A tyrosine on one strand of the target, a NUDIX domain-containing protein from Bacillales, lay where separate parts of an 85-residue minibinder converged. The binder's first strand rested against it, while a binder loop paired with its backbone. All structures described here were computed, and every verdict on binding came from a prediction about the interface, with nothing measured.

The target sequence was: MIRTVSLCVIRRGEELLLEEFFDEDVGITYYRPIGGTVEYGESSKITVIREVKEEIDADISEPILIGIIENIFNYQDQIGHENDFIYEAELNL

The starting binder sequence was: MKTKYIFIKIEPGSGLATLVAFVNGAVYEGNDDIEVEIDIEYNEEEDIFDVDLTVTDEDGEELLSSYTKVDLDEELKKEIIEELN

Here is the predicted structure of the unmutated complex.
């Protein structure tokens, strides 16, 4: 199954806000921007606005689309496939 | 496990290479037992980046590999191309 994902790069000067993960099966730390799966009937832009509100209870500026990625990967002998919309925004404090 | 949000500083010059690897959906941090290798190539004909990510254990066995095509806005793209050259 191919996932459509939307990620929001939230900046503070030269810093990015990222979620930290630890993969216990592999033993590696990795970081991702806030975001999630684009749901049926929801645009990728609305997805990032919703995900940021859900994850950190914050509002953001109008997201600007800065990139699109097609990611095909192998993990634990499984193939993953996702297309990501990459947005940039700032927190509204 | 609780979700932890942190700010990570992106250093000039190396930060853009990290950002390109990051658009592979995640930024992986290697350690003494895990090696992370990233190869970034600008494809002039398609005007996109081809990014290969490989994560291997201490014995050289593949734990994760990823092939990513990345299309970015023009300003960010120009910065990254300058860093690759």

In the starting model, the binder's first strand and its flanking residues made backbone hydrogen bonds with target Glu14, Leu16, Leu18 and Glu20. Its fourth strand and the following loop did the same along the target's stretch from Ile66 to Asn74. Binder Phe22, on the first helix, met a hydrophobic patch, and the next loop ran past the target tyrosine, Tyr31. A script chose the edits, and each trial was built on and compared with the best design so far, called the reference.

The first trial changed isoleucine 6 to valine in the binder's first strand, where the isoleucine paired with the backbone of target Leu18 and leaned on Tyr31. The predicted effect was neutral, and the edit was not kept. Valine preserved both interactions, which suggested that a smaller branched side chain could do the same work.

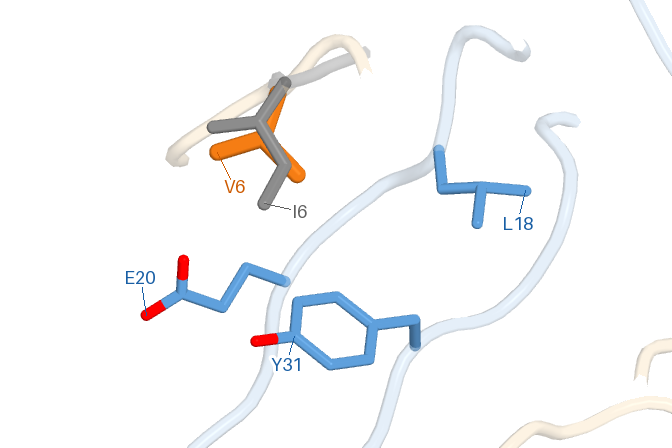
Isoleucine 6 to valine, with the old side chain in gray, the new one in orange, and target Leu18, Glu20 and Tyr31 in blue. Dashes in these pictures mark polar contacts in a single prediction; the text counts only contacts that most of the models share.

The second trial took valine 55 to serine in the third strand, at a position that only grazed target Ile28. This design came out behind in the prediction. Serine was just as peripheral, but contacts elsewhere disappeared, including the salt bridge from binder Lys4 to target Glu20. A small polar residue may have supported the binder's sheet less well than valine.

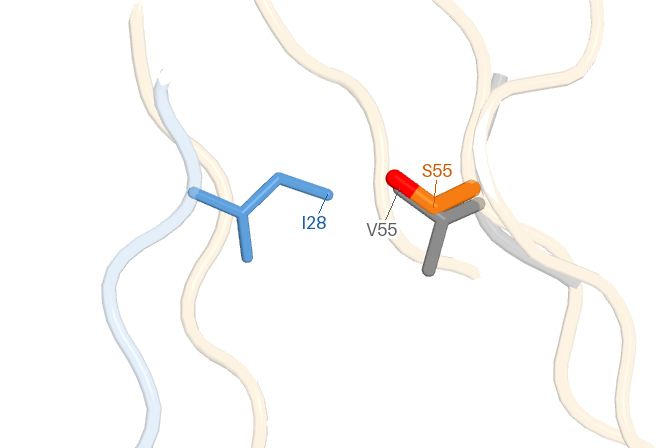
Valine 55 to serine, near target Ile28.

The third trial combined threonine 68 to glutamine with aspartate 73 to asparagine. The threonine, in the fourth strand, touched target Ile69 and hydrogen-bonded to Asn71; the aspartate, in the following loop, paired with the backbone of target Ile66. The pair came out ahead in the prediction and became the reference. Binder Gln68 kept both neighbours without the hydrogen bond, while Asn73 added close contact with target Ile66. Removing a charge beside a hydrophobic residue may have helped, although neither edit was tested alone.

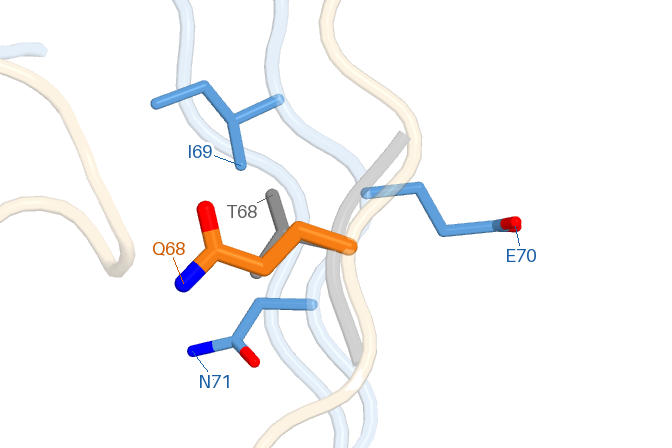
Threonine 68 to glutamine, with target Ile69, Glu70 and Asn71.

Next came valine 27 to isoleucine, at the binder loop residue that lay against target Tyr31 and paired with its backbone. The prediction was essentially unchanged, and the reference stood. Isoleucine reproduced both interactions, its extra carbon apparently finding nothing new to cover.

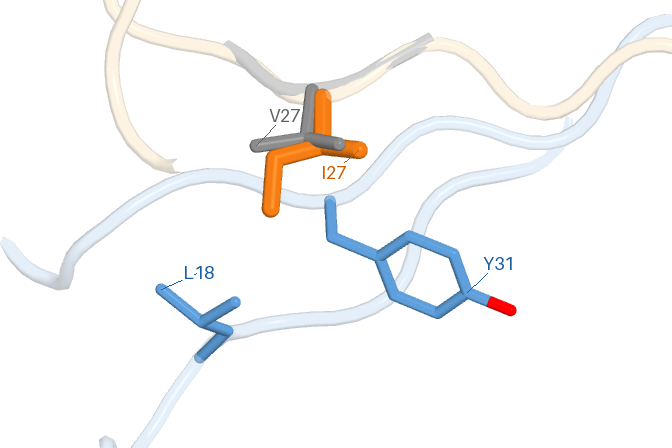
Valine 27 to isoleucine, beside target Leu18 and Tyr31.

Near the binder's amino terminus, threonine 3 to asparagine replaced a residue that touched and hydrogen-bonded to target Glu19. The design came out level with the reference and was set aside. Asparagine made the same contacts, so either small hydrogen-bond donor seemed adequate beside this acidic residue.

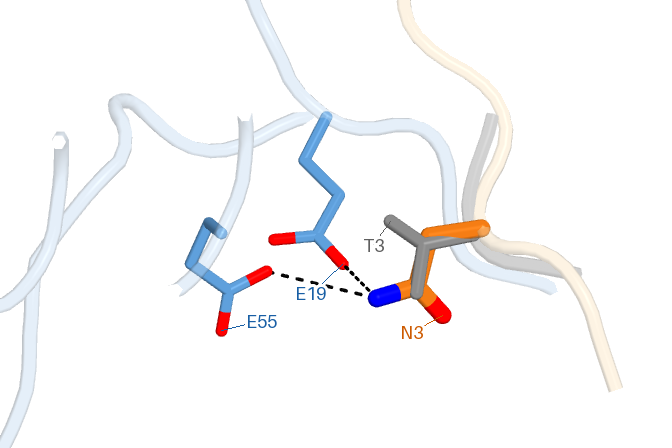
Threonine 3 to asparagine, with target Glu19 and Glu55.

The sixth trial made two loop edits, isoleucine 34 to tyrosine and asparagine 73 to methionine. The old residues rested on target Ile28 and Ile66, respectively. Their replacement had no clear predicted effect and was not adopted. Both new residues kept those partners, and binder Leu63 reached target Ile28, but binder Val27 lost its hold on target Tyr31. Gains and losses may have cancelled.

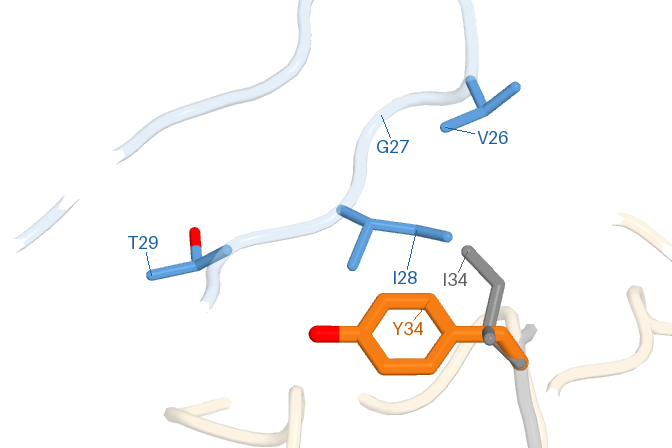
Isoleucine 34 to tyrosine, alongside target Val26, Gly27, Ile28 and Thr29.

Aspartate 71 to glutamate lengthened a fourth-strand residue whose backbone bonded to that of target Ile68. The prediction placed the variant alongside the reference, which was retained. The bond survived, as was reasonable for an interaction that did not involve the side chain.

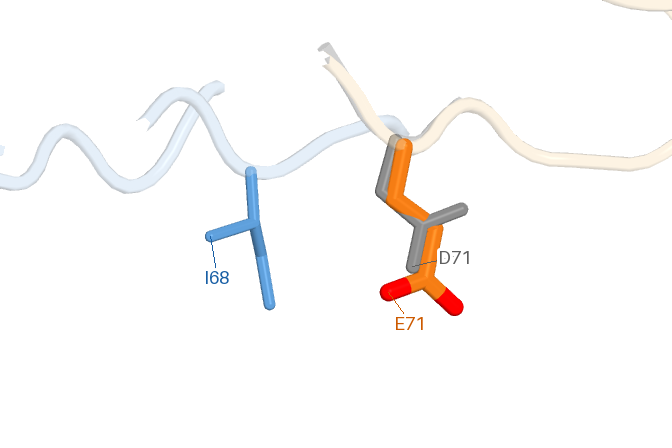
Aspartate 71 to glutamate, opposite target Ile68.

The eighth trial joined lysine 4 to arginine with asparagine 73 to tyrosine. The lysine held target Glu20 through backbone pairing and a salt bridge, and the asparagine lay against target Ile66. The combined predicted effect was neutral, and neither edit was carried forward. Arginine, also positively charged, maintained the salt bridge, and tyrosine maintained the contacts with Ile66. Binder position 73 had now kept its backbone bond with very different side chains.

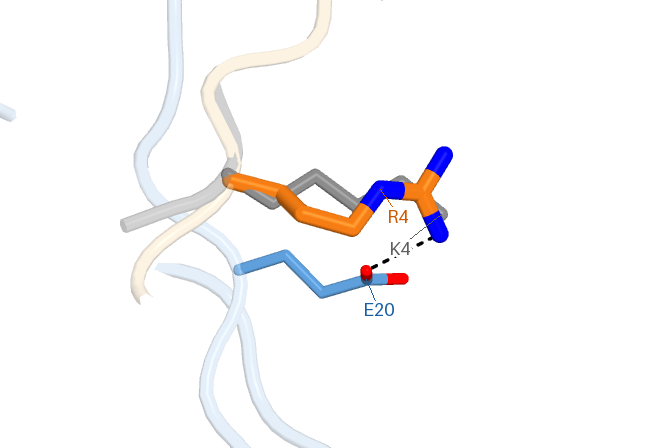
Lysine 4 to arginine, with target Glu20.

Tyrosine 67 to asparagine removed a ring from the fourth strand, where the binder's backbone paired with target Ile72. The variant came out neither ahead nor behind, leaving the reference in place. The pairing persisted, suggesting that the ring had contributed little to the interface.

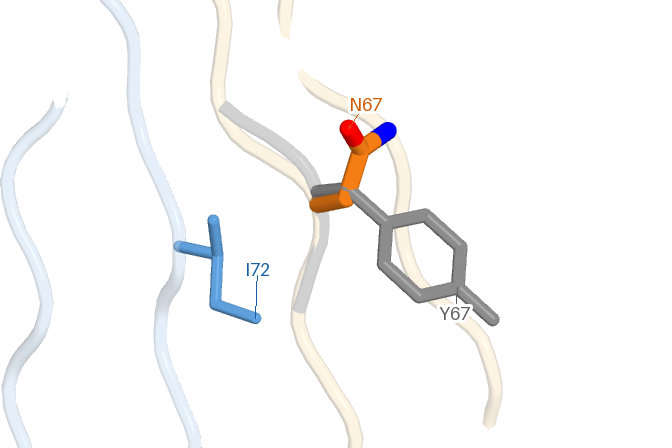
Tyrosine 67 to asparagine, opposite target Ile72.

The tenth trial changed valine 27 to arginine, returning to the loop residue that sat against target Tyr31. The predicted effect was positive, and this design became the reference. Arginine kept the backbone bond and the contact with Tyr31 while also reaching target Leu18. Elsewhere, binder Thr18 gained a hydrogen bond to target Arg11, although binder Glu29 lost one to Tyr31. The long aliphatic stem of arginine may have spanned a distance that valine and isoleucine could not; no salt bridge appeared to implicate its charge.

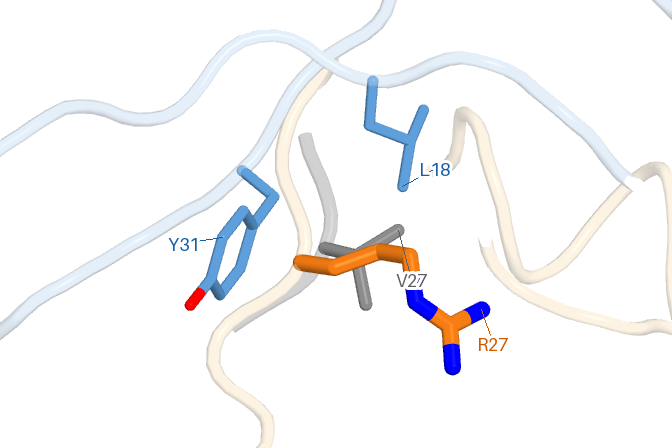
Valine 27 to arginine, beside target Leu18 and Tyr31.

Alanine 21 to leucine and leucine 76 to phenylalanine then enlarged a residue in each of two binder helices. The alanine lay at the fringe of target Leu16, Leu18 and Pro33, and the leucine touched target Ile66. Together the edits came out behind in the prediction. Binder Leu21 only brushed Pro33 and Phe76 still met Ile66, but binder Phe22 lost target Ile69 and Ile86, and the new bond to target Arg11 vanished. Added bulk may have displaced the first helix, though the blame could not be assigned to either edit.

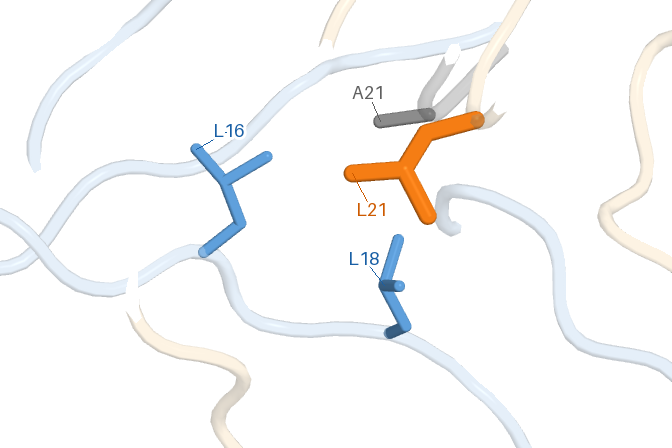
Alanine 21 to leucine, near target Leu16 and Leu18.

The twelfth trial changed phenylalanine 22 to isoleucine in the first helix, where the ring lay among target Val9, Ile69 and Ile86. The design came out ahead in the prediction and was adopted as the reference. Isoleucine retained Val9 and Ile86 but gave up Ile69, so the contacts alone did not explain the gain. A compact aliphatic side chain may simply have fitted this patch more comfortably.

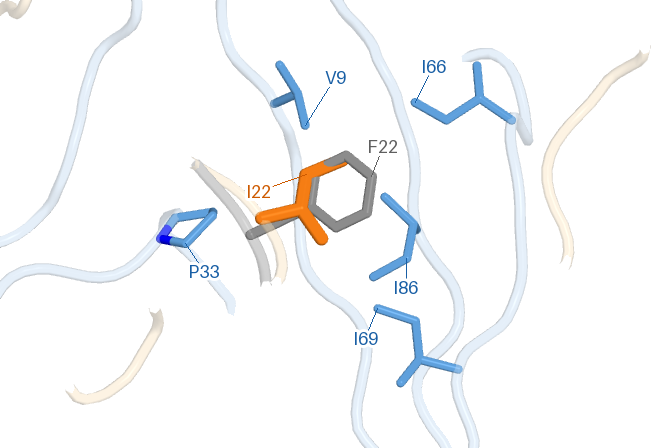
Phenylalanine 22 to isoleucine, among target Val9, Pro33, Ile66, Ile69 and Ile86.

In the first strand, tyrosine 5 to tryptophan enlarged a ring that rested on target Leu17 and Ile56. The predicted effect was negative. Tryptophan kept both partners and added target Leu18, Glu19, Ile34 and Glu55, so broader contact did not mean a better design. The larger ring may have been awkward to accommodate, or the tyrosine hydroxyl may have better suited the acidic surroundings.

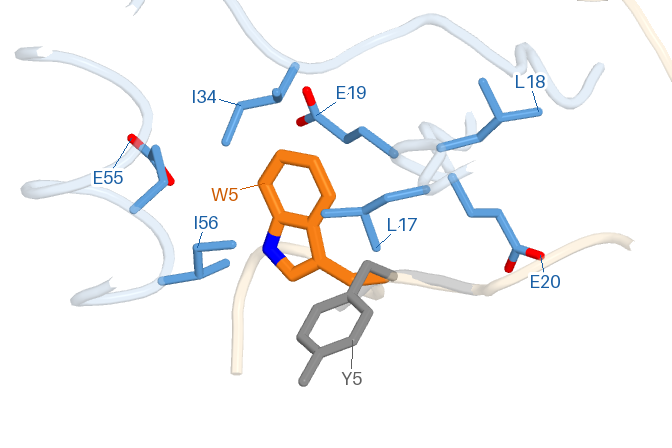
Tyrosine 5 to tryptophan, with target residues including Leu17, Glu19, Ile34, Glu55 and Ile56.

The fourteenth trial paired tyrosine 5 to tryptophan with phenylalanine 7 to lysine. In the reference, the tyrosine met target Leu17 and Ile56, and the phenylalanine lay among target Arg12, Glu15, Leu17 and Leu91. This variant fell behind in the prediction. Binder Trp5 now contacted only Leu17, and Lys7 scarcely reached Glu15. Lysine probably could not replace the broad nonpolar face of the ring, but its share of the loss was uncertain because tryptophan alone had also been unfavourable.

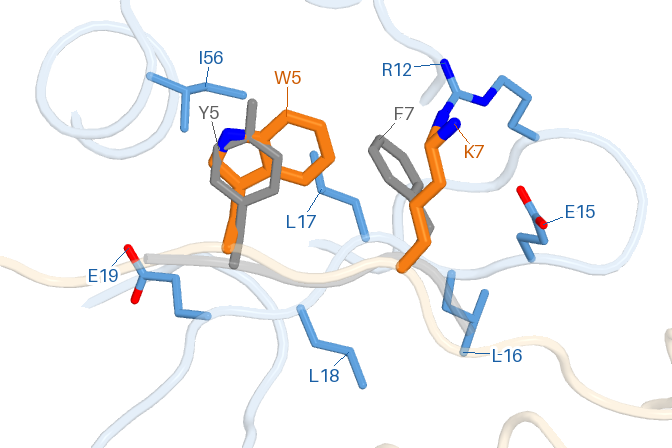
Tyrosine 5 to tryptophan and phenylalanine 7 to lysine, with target residues including Arg12, Glu15, Leu17 and Ile56.

Further along that strand, isoleucine 8 to leucine altered a residue that paired with the backbone of target Leu16 and touched Leu18. The prediction hardly moved, and isoleucine was retained. Leucine made both contacts, implying that the position of the branch mattered little here.

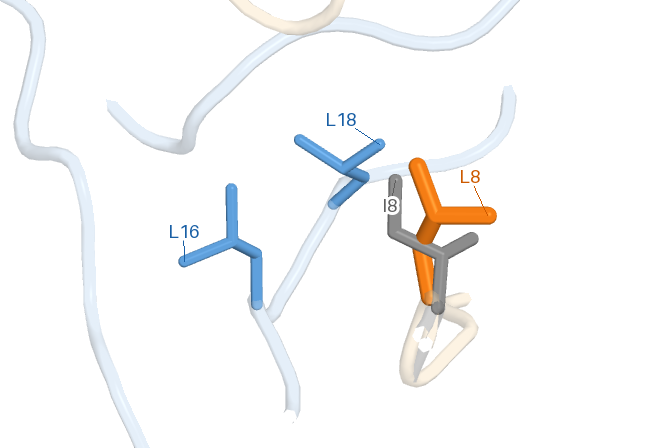
Isoleucine 8 to leucine, beside target Leu16 and Leu18.

Serine 66 to phenylalanine replaced a small fourth-strand residue that hydrogen-bonded to target Asn71. The edit had a negative predicted effect. The ring settled against target Phe73, but the serine's bond was gone, and although binder Gln68 formed its own with Asn71, distant contacts with target Ile28, Glu55 and Leu91 were lost. The ring may have been accommodated only by shifting the binder.

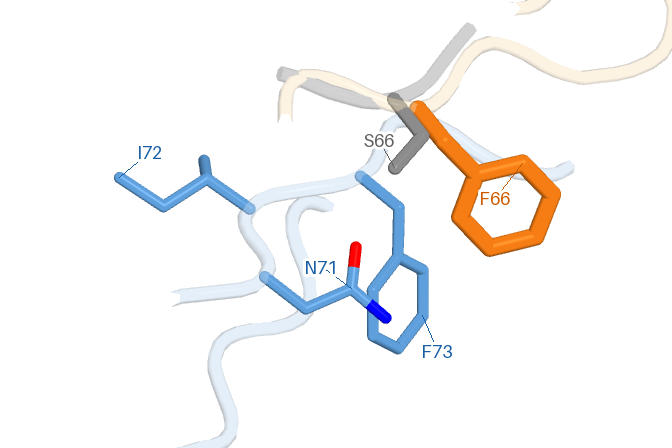
Serine 66 to phenylalanine, with target Asn71, Ile72 and Phe73.

The seventeenth trial made two edits in the loop after the first helix, glycine 25 to lysine and asparagine 31 to proline. The glycine skimmed target Tyr30 and Tyr31, and the asparagine rested on target Ile28. The design came out behind in the prediction. Lysine made only glancing contacts, and proline had no consistent partner on the target. Losing a flexible glycine or introducing a rigid proline could each have distorted the loop, and the trial did not separate them.

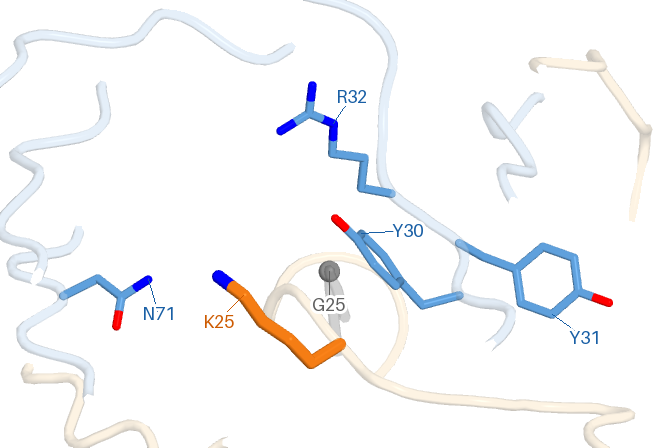
Glycine 25 to lysine, near target Tyr30, Tyr31, Arg32 and Asn71.

Lysine 69 to tyrosine changed a fourth-strand residue paired with the backbone of target Glu70. The predicted effect was negligible, so lysine stayed. Tyrosine preserved the pairing and laid its ring against the glutamate, an extra contact that apparently offered little at this polar position.

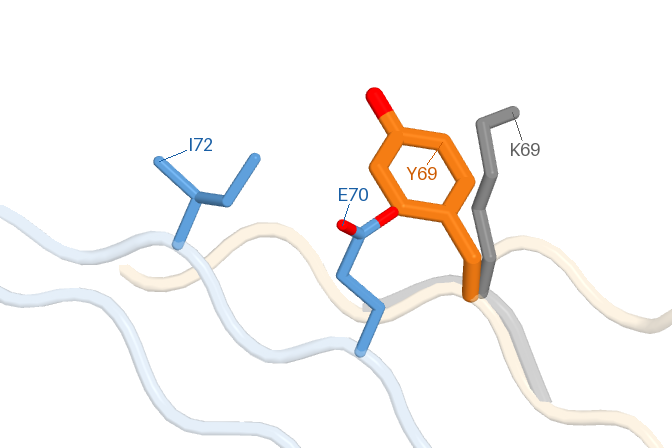
Lysine 69 to tyrosine, with target Glu70 and Ile72.

Tyrosine 28 to phenylalanine removed the hydroxyl from a binder loop residue that leaned on target Tyr30. The variant came out even with the reference and was not kept. Phenylalanine lost that contact and only grazed target Tyr31, while binder Ser65 gained a hydrogen bond to target Asn74. The contact with Tyr30 was perhaps dispensable, or its loss was offset.

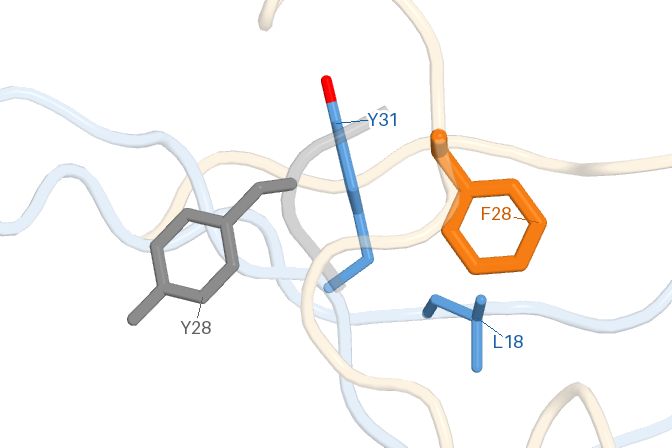
Tyrosine 28 to phenylalanine, with the old binder laid onto the new pose, near target Leu18 and Tyr31.

The best design overall was therefore the one from the twelfth trial, with the sequence: MKTKYIFIKIEPGSGLATLVAIVNGARYEGNDDIEVEIDIEYNEEEDIFDVDLTVTDEDGEELLSSYQKVDLNEELKKEIIEELN

It carried threonine 68 to glutamine, aspartate 73 to asparagine, valine 27 to arginine and phenylalanine 22 to isoleucine. It came out far ahead of the starting design in the prediction, and its interface was modelled with confidence.

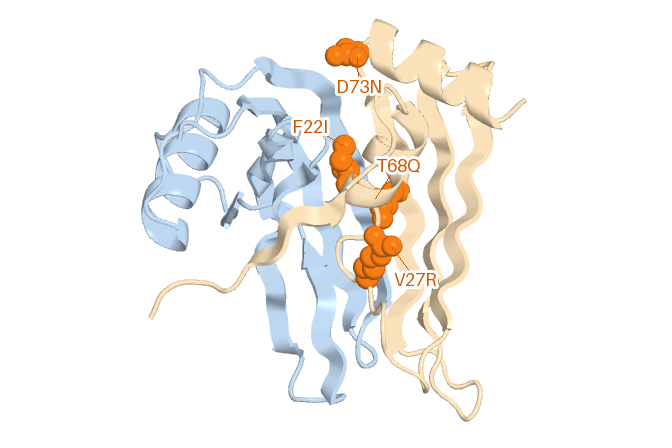
The whole final complex, with the target in pale blue, the binder in pale orange and the side chains that differ from the start as orange spheres.

Against this target, the predictions favoured a binder that paired its backbone along two stretches: binder positions 4, 6, 8 and 10 with target Glu14 to Glu20, and binder positions 65, 67, 69, 71 and 73 with target Ile66 to Asn74. Most substitutions at these positions were neutral, whereas the side chains between them appeared more demanding. The preferred binder had tyrosine rather than tryptophan at 5, against target Leu17 and Ile56, retained phenylalanine at 7, and kept a small hydrogen-bonding serine at 66 for target Asn71. Glutamine at binder position 68 and an uncharged residue at 73 were favoured as a pair.

Away from the strands, the predictions favoured a compact hydrophobic side chain at binder position 22, facing target Val9 and Ile86, and arginine at 27. The arginine's contacts with target Leu18 and Tyr31 were no longer evident in the final model, so the reason for its benefit remained tentative, although the accompanying bond from binder Thr18 to target Arg11 persisted. The predictions disfavoured larger rings at binder positions 5 and 66, serine at 55, combined enlargement of 21 and 76, and lysine at 25 together with proline at 31. Side chains that fitted the existing pose generally seemed to serve better than those that merely touched more of the target.